The target was a response regulatory domain-containing protein from Gammaproteobacteria.

Target sequence: MENNKSGTILVVEDEPGVRDVAVQMLEFAGFDVIEAVDAASGLQRFKENPQIDLVFTDVIMPGGTSGIEMSKEILVQNPHILILLATGYLDKAEALIDKAAHSSNIAGVAKPYDINIIPDLISSMISSASAEPL

Starting nanobody (both chains numbered sequentially): QVQLVETGGGLVQPGGSLRLSCTASGFFSGFVNLTWYRQAPGKQRELVAVITGKDGRTNYTDSVRGRFTISRDNTKNMVYLQMNSLKPEDTAVYYCNVRGLSSWGQGTQVTVSS

Modelled complex:
């Protein structure tokens, strides 16, 4: 079966090798990908690119601002954006977002994640947000 | 790793009830659509029920409508299938999944026999 996914994904990841793998994984699946290396550049890319459908971000990054804090700021600006957090501390991340505004748009996946599953999960998130049918 | 684990199957007489549970680990999401599928011996896997994440709307295949109820508890990362008025035709392995994912758990066996 051909991978025919569509959508624009902002990948926020400070580690270059990990970022490159994430970008290649998503581009191979058919997504358009925009990259950022930290929360500050992630916020800037989000502002510059209104076509972004989903933000796929690491939680712990250098520079003092977490992917969770960045995601909360993005959701204040556009409450329809979808967020997928990647973290080694999944239960802690879930607890931190439980009371956040628009937390229903935030999902999380445990690291290490399976590169064969992530594109299907992102596609499912995007289609679930836009789909009306049952 | 993302895993969905099904429990609650068993042997039940026609007319009986079972409640299936599905626990998600390795991810959390309140907005993805969640599904139950089933597969009887020698047949293809078929969709049984779907629940949307955003607004909790549900739909069912015709053969179970009115007898089965899908529900979810996002605080526990759980999805359920309440099965009432069970018939021998409902005998199958039942699987839960995120809609659109092609990775499957082991499922849980439901056997309805007279």
């Amino acid at each position: 079966m051909e991978n025919n996914k569509s959508g624009t994904i902002l990948v926020v990841e400070d580690e270059p090798g990990v970022r490159d793998v994430a970008v290649q994984m998503l581009e191979f699946a058919g997504f358009d990908v925009i990259e950022a290396v930290d929360a500050a550049s992630g916020l800037q890319r989000f502002k510059e690119n209104p076509q972004i459908d989903l933000v796929f971000t690491d939680v712990i990054m250098p520079g003092g601002t977490s992917g969770i804090e960045m995601s909360k700021e993005i959701l204040v600006q556009n409450p329809h954006i979808l967020i997928l957090l990647a973290t080694g501390y999944l239960d802690k991340a879930e607890a931190l977002i439980d009371k956040a505004a628009h937390s229903s748009n935030i999902a999380g996946v445990a690291k290490p994640y399976d590169i064969n599953i992530i594109p299907d999960l992102i596609s499912s998130m995007i289609s679930s947000a836009s789909a009306e049918p049952l | 790793q993302v895993q969905l684990v099904e429990t609650g199957g068993g042997l039940v007489q026609p007319g009986g009830s079972l409640r299936l549970s599905c626990t998600a680990s390795g991810f959390f999401s309140g907005f993805v659509n969640l599904t139950w599928y089933r597969q009887a011996p020698g047949k293809q896997r078929e969709l049984v029920a779907v629940i949307t994440g955003k607004d909790g709307r549900t739909n069912y295949t015709d053969s179970v409508r009115g007898r089965f109820t899908i529900s979810r508890d996002n605080t526990k990362n759980m999805v359920y299938l309440q099965m009432n008025s069970l018939k021998p035709e409902d005998t199958a392995v039942y699987y839960c999944n995120v809609r659109g994912l092609s990775s499957w758990g082991q499922g849980t066996q439901v056997t309805v026999s007279s």

All structures and binding effects described here were computed, not measured.

## Mutant 1: L101I, S102L

L101I and S102L were tested together in CDR3 of the template (the best design so far), and predicted binding fell sharply. Binder L101 had rested against target helix residues D120 and L121, while S102 grazed D120. The mutant could not be placed reliably, so neither mutation could be singled out.

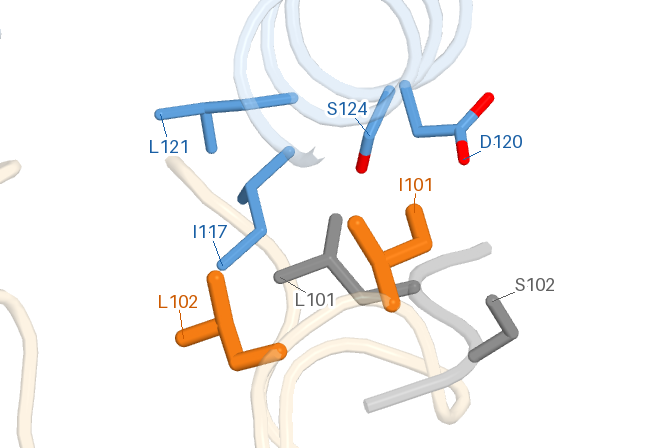
L101I and S102L near target I117, D120, L121 and S124, with old side chains gray, new ones orange and target residues blue. Here and below, any dashes link polar atoms that lie close in one sampled model; some don't hold up in repeat predictions, and the text doesn't count them.

## Mutant 2: N33S

Predicted affinity after N33S in CDR1 improved, and this mutant became the template. Serine kept the backbone hydrogen bond to target S128 and added hydrogen bonds to S128 and E132. Binder R99 also gained a salt bridge with target E132 and a hydrogen bond to the P133 backbone. This richer polar network probably contributed.

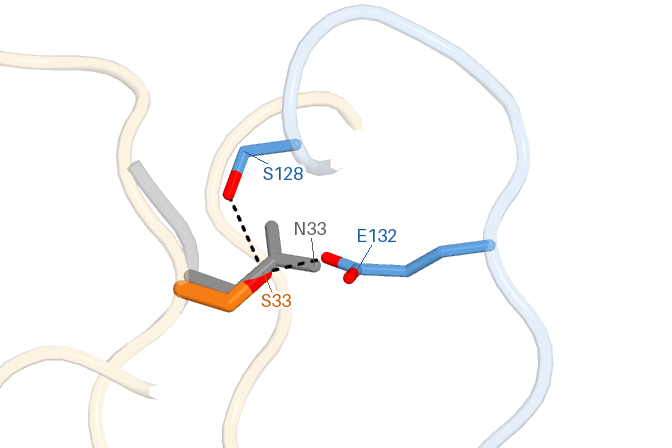
N33S beside target S128 and E132.

## Mutant 3: K54R

The computed effect of K54R in CDR2 was essentially null, and the template was retained. Lysine had lain against target A129, whereas arginine hydrogen-bonded to target N105. The charge was preserved, and one contact apparently compensated for the other.

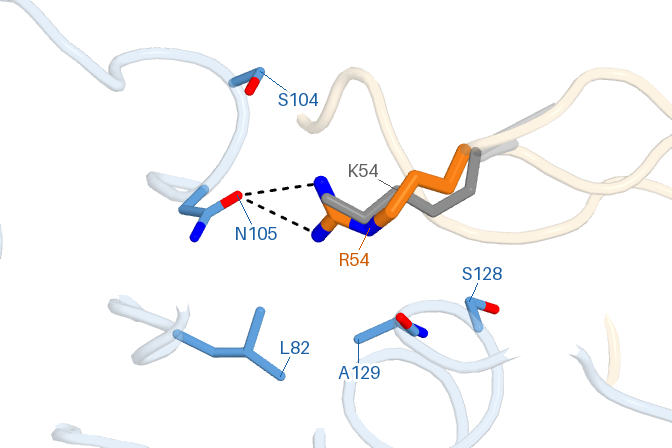
K54R with target L82, S104, N105, S128 and A129.

## Mutant 4: R99K

R99K, placed in the template's CDR3, shifted predicted binding unfavorably and was not adopted. Lysine preserved the backbone hydrogen bond to target S124 and the salt bridge with E132, but lost the bond to the P133 backbone. Having fewer hydrogen-bond donors than arginine may have mattered in this setting.

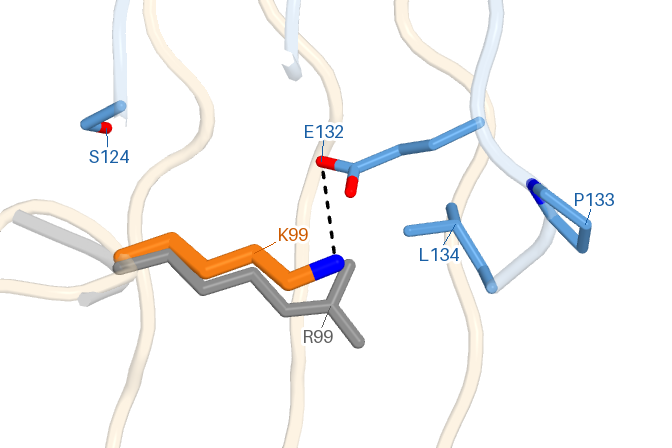
R99K with target S124, E132, P133 and L134.

## Mutant 5: F27V, G100K

F27V in CDR1 was examined with G100K in CDR3, and the prediction was much weaker binding. Binder F27 had contacted target L121, and G100 had lightly brushed D120. No dependable pose emerged. Losing the aromatic ring or the glycine's flexibility could have been responsible.

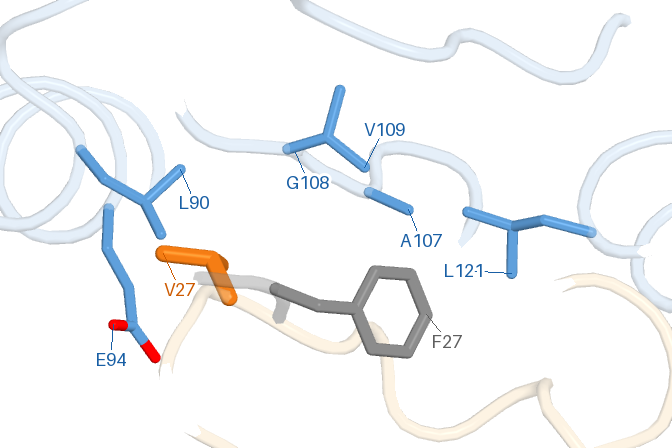
F27V, laid onto the earlier design's pose, with target L90, E94, A107, G108, V109 and L121.

## Mutant 6: F31Y, V32L

Modelled affinity after F31Y and V32L in CDR1 was greatly reduced. Tyrosine kept target L82 and M125 but exchanged N105 for S104, S128 and A129. Leucine extended from target M125 to L121 and S124. Meanwhile, binder F27 lost target L121, and binder S33 and R57 each lost a hydrogen bond, suggesting that the added bulk displaced neighboring contacts.

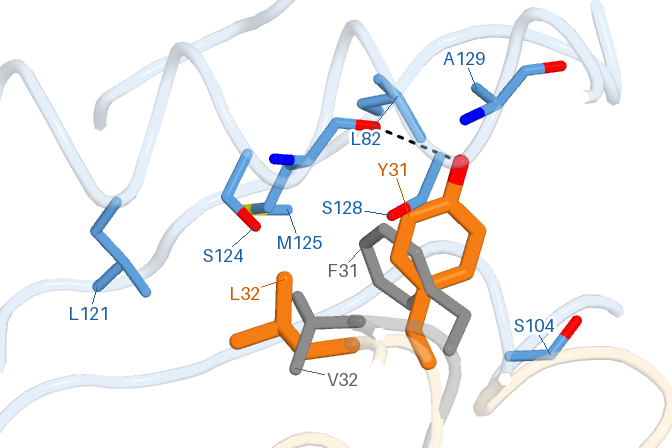
F31Y and V32L with target L82, S104, L121, S124, M125, S128 and A129.

## Mutant 7: F27W, F28Q, S29D

The predicted effect of F27W, F28Q and S29D together was strongly unfavorable, and the binding pose became uncertain. Binder F28 had contacted target L90, E94, A107 and G108, pairing backbones with G108 on a strand. Binder F27 had met target L121, and S29 had skimmed A107. Replacing the central aromatic ring with a polar amide was a plausible cause, though it was not isolated.

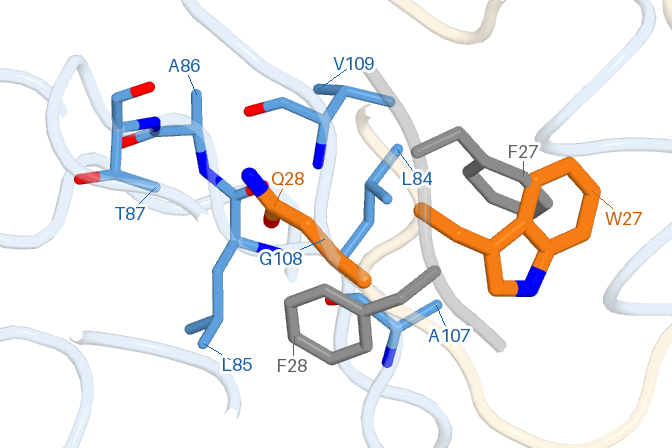
F27W and F28Q, laid onto the earlier design's pose, with target L84, L85, A86, T87, A107, G108 and V109.

## Mutant 8: R57S

Introducing R57S into CDR2 of the template lowered predicted binding. Arginine had hydrogen-bonded to the backbone of target E132 and lain against L134. Serine made no lasting contact, probably because it was too short to reach this C-terminal tail.

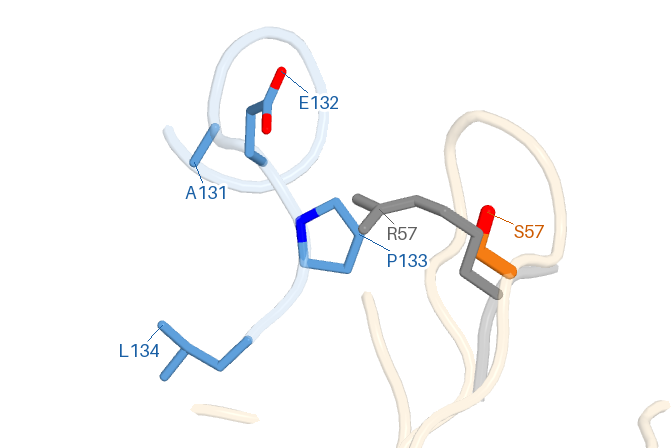
R57S with target A131, E132, P133 and L134.

## Mutant 9: L101V, S102F

L101V and S102F were evaluated together, and computed binding dropped steeply. Valine kept target D120 and L121 but lost I117. Phenylalanine, replacing a serine that only grazed target D120, reached I117 and L121. However, binder R99 lost its hydrogen bonds to target S124 and P133, so the new hydrophobic contacts may have come at the expense of CDR3's seating.

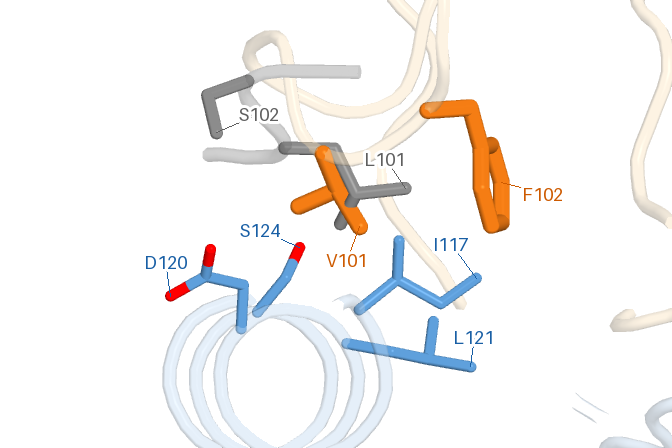
L101V and S102F with target I117, D120, L121 and S124.

## Mutant 10: S29A, K54R

Predicted affinity after S29A and K54R improved, and both were carried forward. Alanine, like serine, made only marginal contact with target A107. Arginine traded contact with target A129 for hydrogen bonds to N105 and the backbones of S104 and S128, while binder F31 gained target I106 and A107. Because K54R alone had been neutral, the gain appeared to require S29A, by itself or in combination.

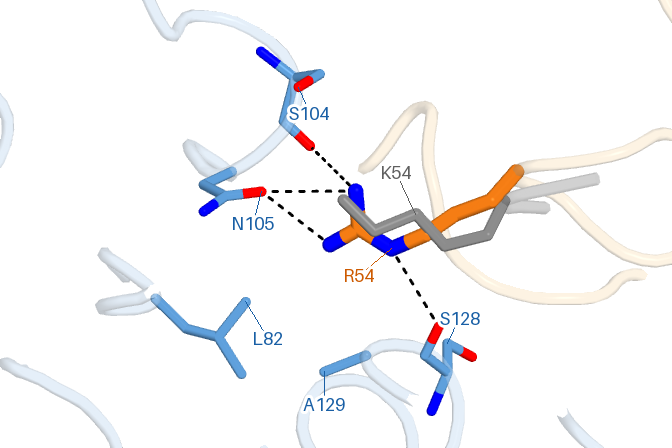
K54R with target L82, S104, N105, S128 and A129.

## Mutant 11: G26L, V32Y

The modelled effect of G26L with V32Y in CDR1 was highly unfavorable. Binder G26 had formed a backbone-to-backbone hydrogen bond with target A110, and V32 had sat against M125. The mutant had no trustworthy pose. Either larger side chain might have crowded the interface.

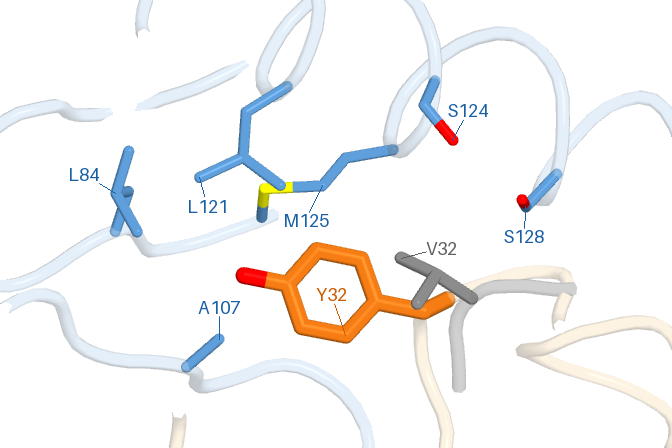
V32Y with target L84, A107, L121, S124, M125 and S128.

## Mutant 12: G26T, G100R

G26T and G100R, placed in the template, greatly weakened predicted binding. Threonine preserved the backbone bond to target A110. Where glycine had just brushed target D120, arginine lay along S123, S124 and S127 and hydrogen-bonded to S127. Binder L101 lost target L121, and binder V2 lost I117. These hydrophobic losses, or strain from replacing the glycines, may have outweighed the additions.

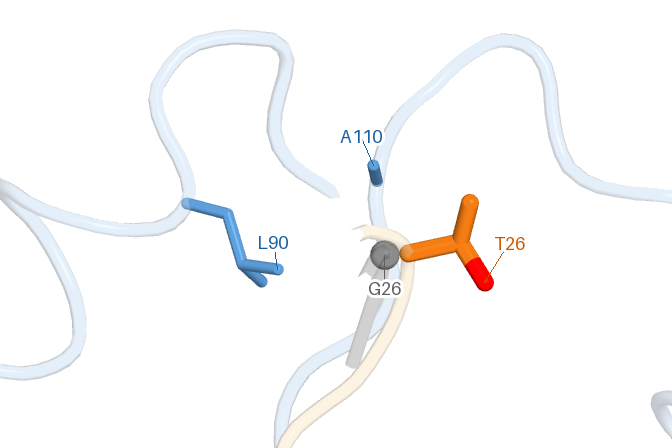
G26T with target L90 and A110.

## Mutant 13: G30P, F31I, R99K

G30P, F31I and R99K were tested together, and the prediction was stronger binding, making this the new template. Proline contacted target S104, where glycine had made no steady contact. Isoleucine kept target M125 and gained A129, giving up L82 and N105 through A107. Lysine retained target S124 and E132 but lost P133. Binder V50 and T52 also gained target L134.

Proline may have stiffened CDR1 in a suitable shape. R99K alone had been unfavorable in an earlier template, which pointed toward the CDR1 pair without isolating either mutation.

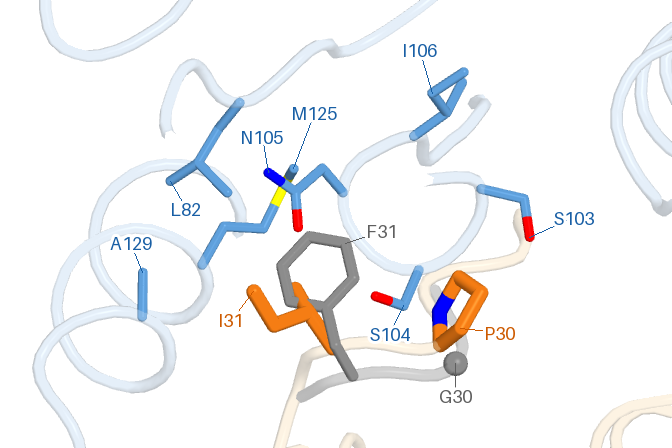
G30P and F31I with target L82, S103, S104, N105, I106, M125 and A129.

## Mutant 14: S33L

Computed affinity after S33L was about unchanged, and serine was retained. By this stage, binder S33 made only slight contact with target S128. Leucine rested against S128 and restored the backbone hydrogen bond without evident benefit, suggesting that this position tolerated a larger side chain.

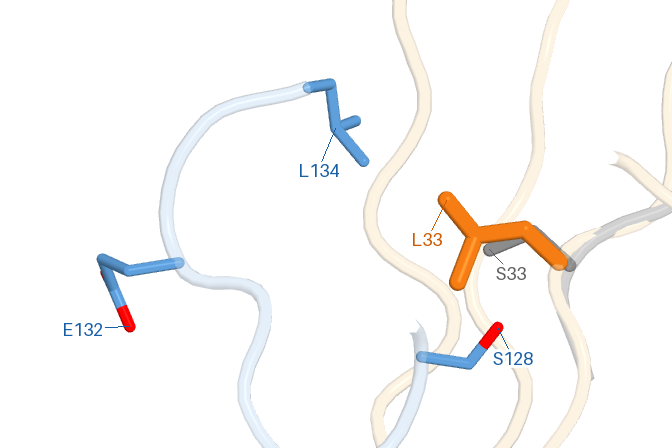
S33L with target S128, E132 and L134.

## Mutant 15: F27W, K99N

The predicted effect of F27W with K99N was severely unfavorable. Tryptophan kept target V109 and added L121, which binder L101 lost. Neutral asparagine kept the backbone bond to target S124 but not the salt bridge with E132. Either the missing charge or crowding by tryptophan could have explained the decline.

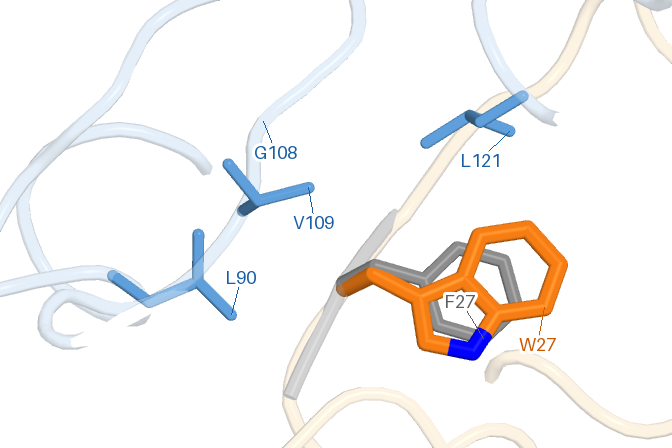
F27W with target L90, G108, V109 and L121.

## Mutant 16: V98T

V98T, placed in the template's CDR3, caused a large fall in predicted binding. Both residues made only glancing contact with target S124, but binder L101 lost target D120 and L121. Threonine resembles valine in shape, so its polar hydroxyl may have disturbed the loop's support indirectly.

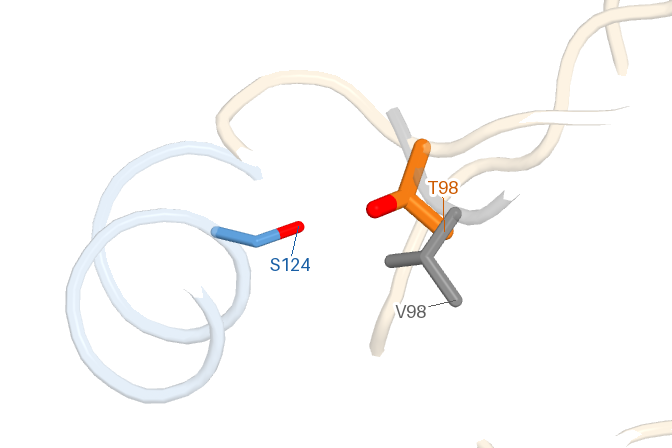
V98T beside target S124.

## Final design and target preferences

Mutant 13 was the best design, carrying S29A, G30P, F31I, N33S, K54R and R99K. It was predicted to bind far better than the starting nanobody, with a confidently modelled interface.

Final sequence: QVQLVETGGGLVQPGGSLRLSCTASGFFAPIVSLTWYRQAPGKQRELVAVITGRDGRTNYTDSVRGRFTISRDNTKNMVYLQMNSLKPEDTAVYYCNVKGLSSWGQGTQVTVSS

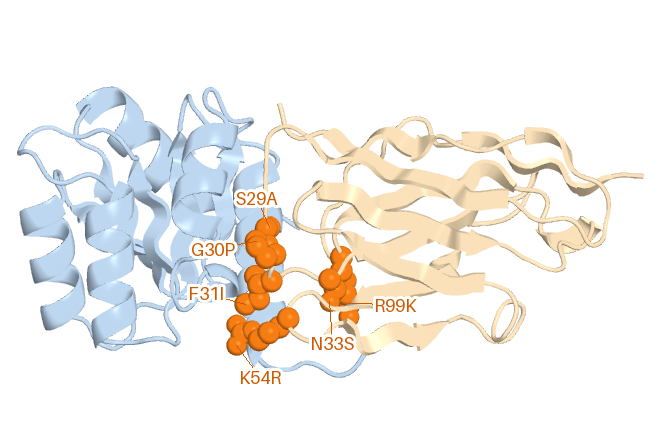
The whole final complex, with the target pale blue, the binder pale orange and side chains that differ from the start as orange spheres.

Along the target's A107–A110 strand, the predictions favored binder G26 and F28 for backbone pairing, with phenylalanine at 27 against target V109 and at 28 against L90, E94 and I97. Near target S104 and N105, they favored the combination of binder A29, P30 and R54.

The target's I117–A129 helix suited moderately sized aliphatic residues: binder I31 and V32 at M125, and L101 at D120 and L121, supported by a nonpolar V98. Binder position 33 accepted serine or leucine. The target's tail was best served by a positive charge at binder 99 facing E132 and a long side chain at 57, which joined V50, T52 and N59 around target L134.

The predictions argued against shortening binder R57 or making position 98 polar. They also disfavored mutants that replaced binder G26, F27, F28, G100 or L101, enlarged V32 or S102, or removed the charge at 99, although those mutations were tested only in combinations. Extra contacts did not help when the hold of binder L101 on the target helix was weakened.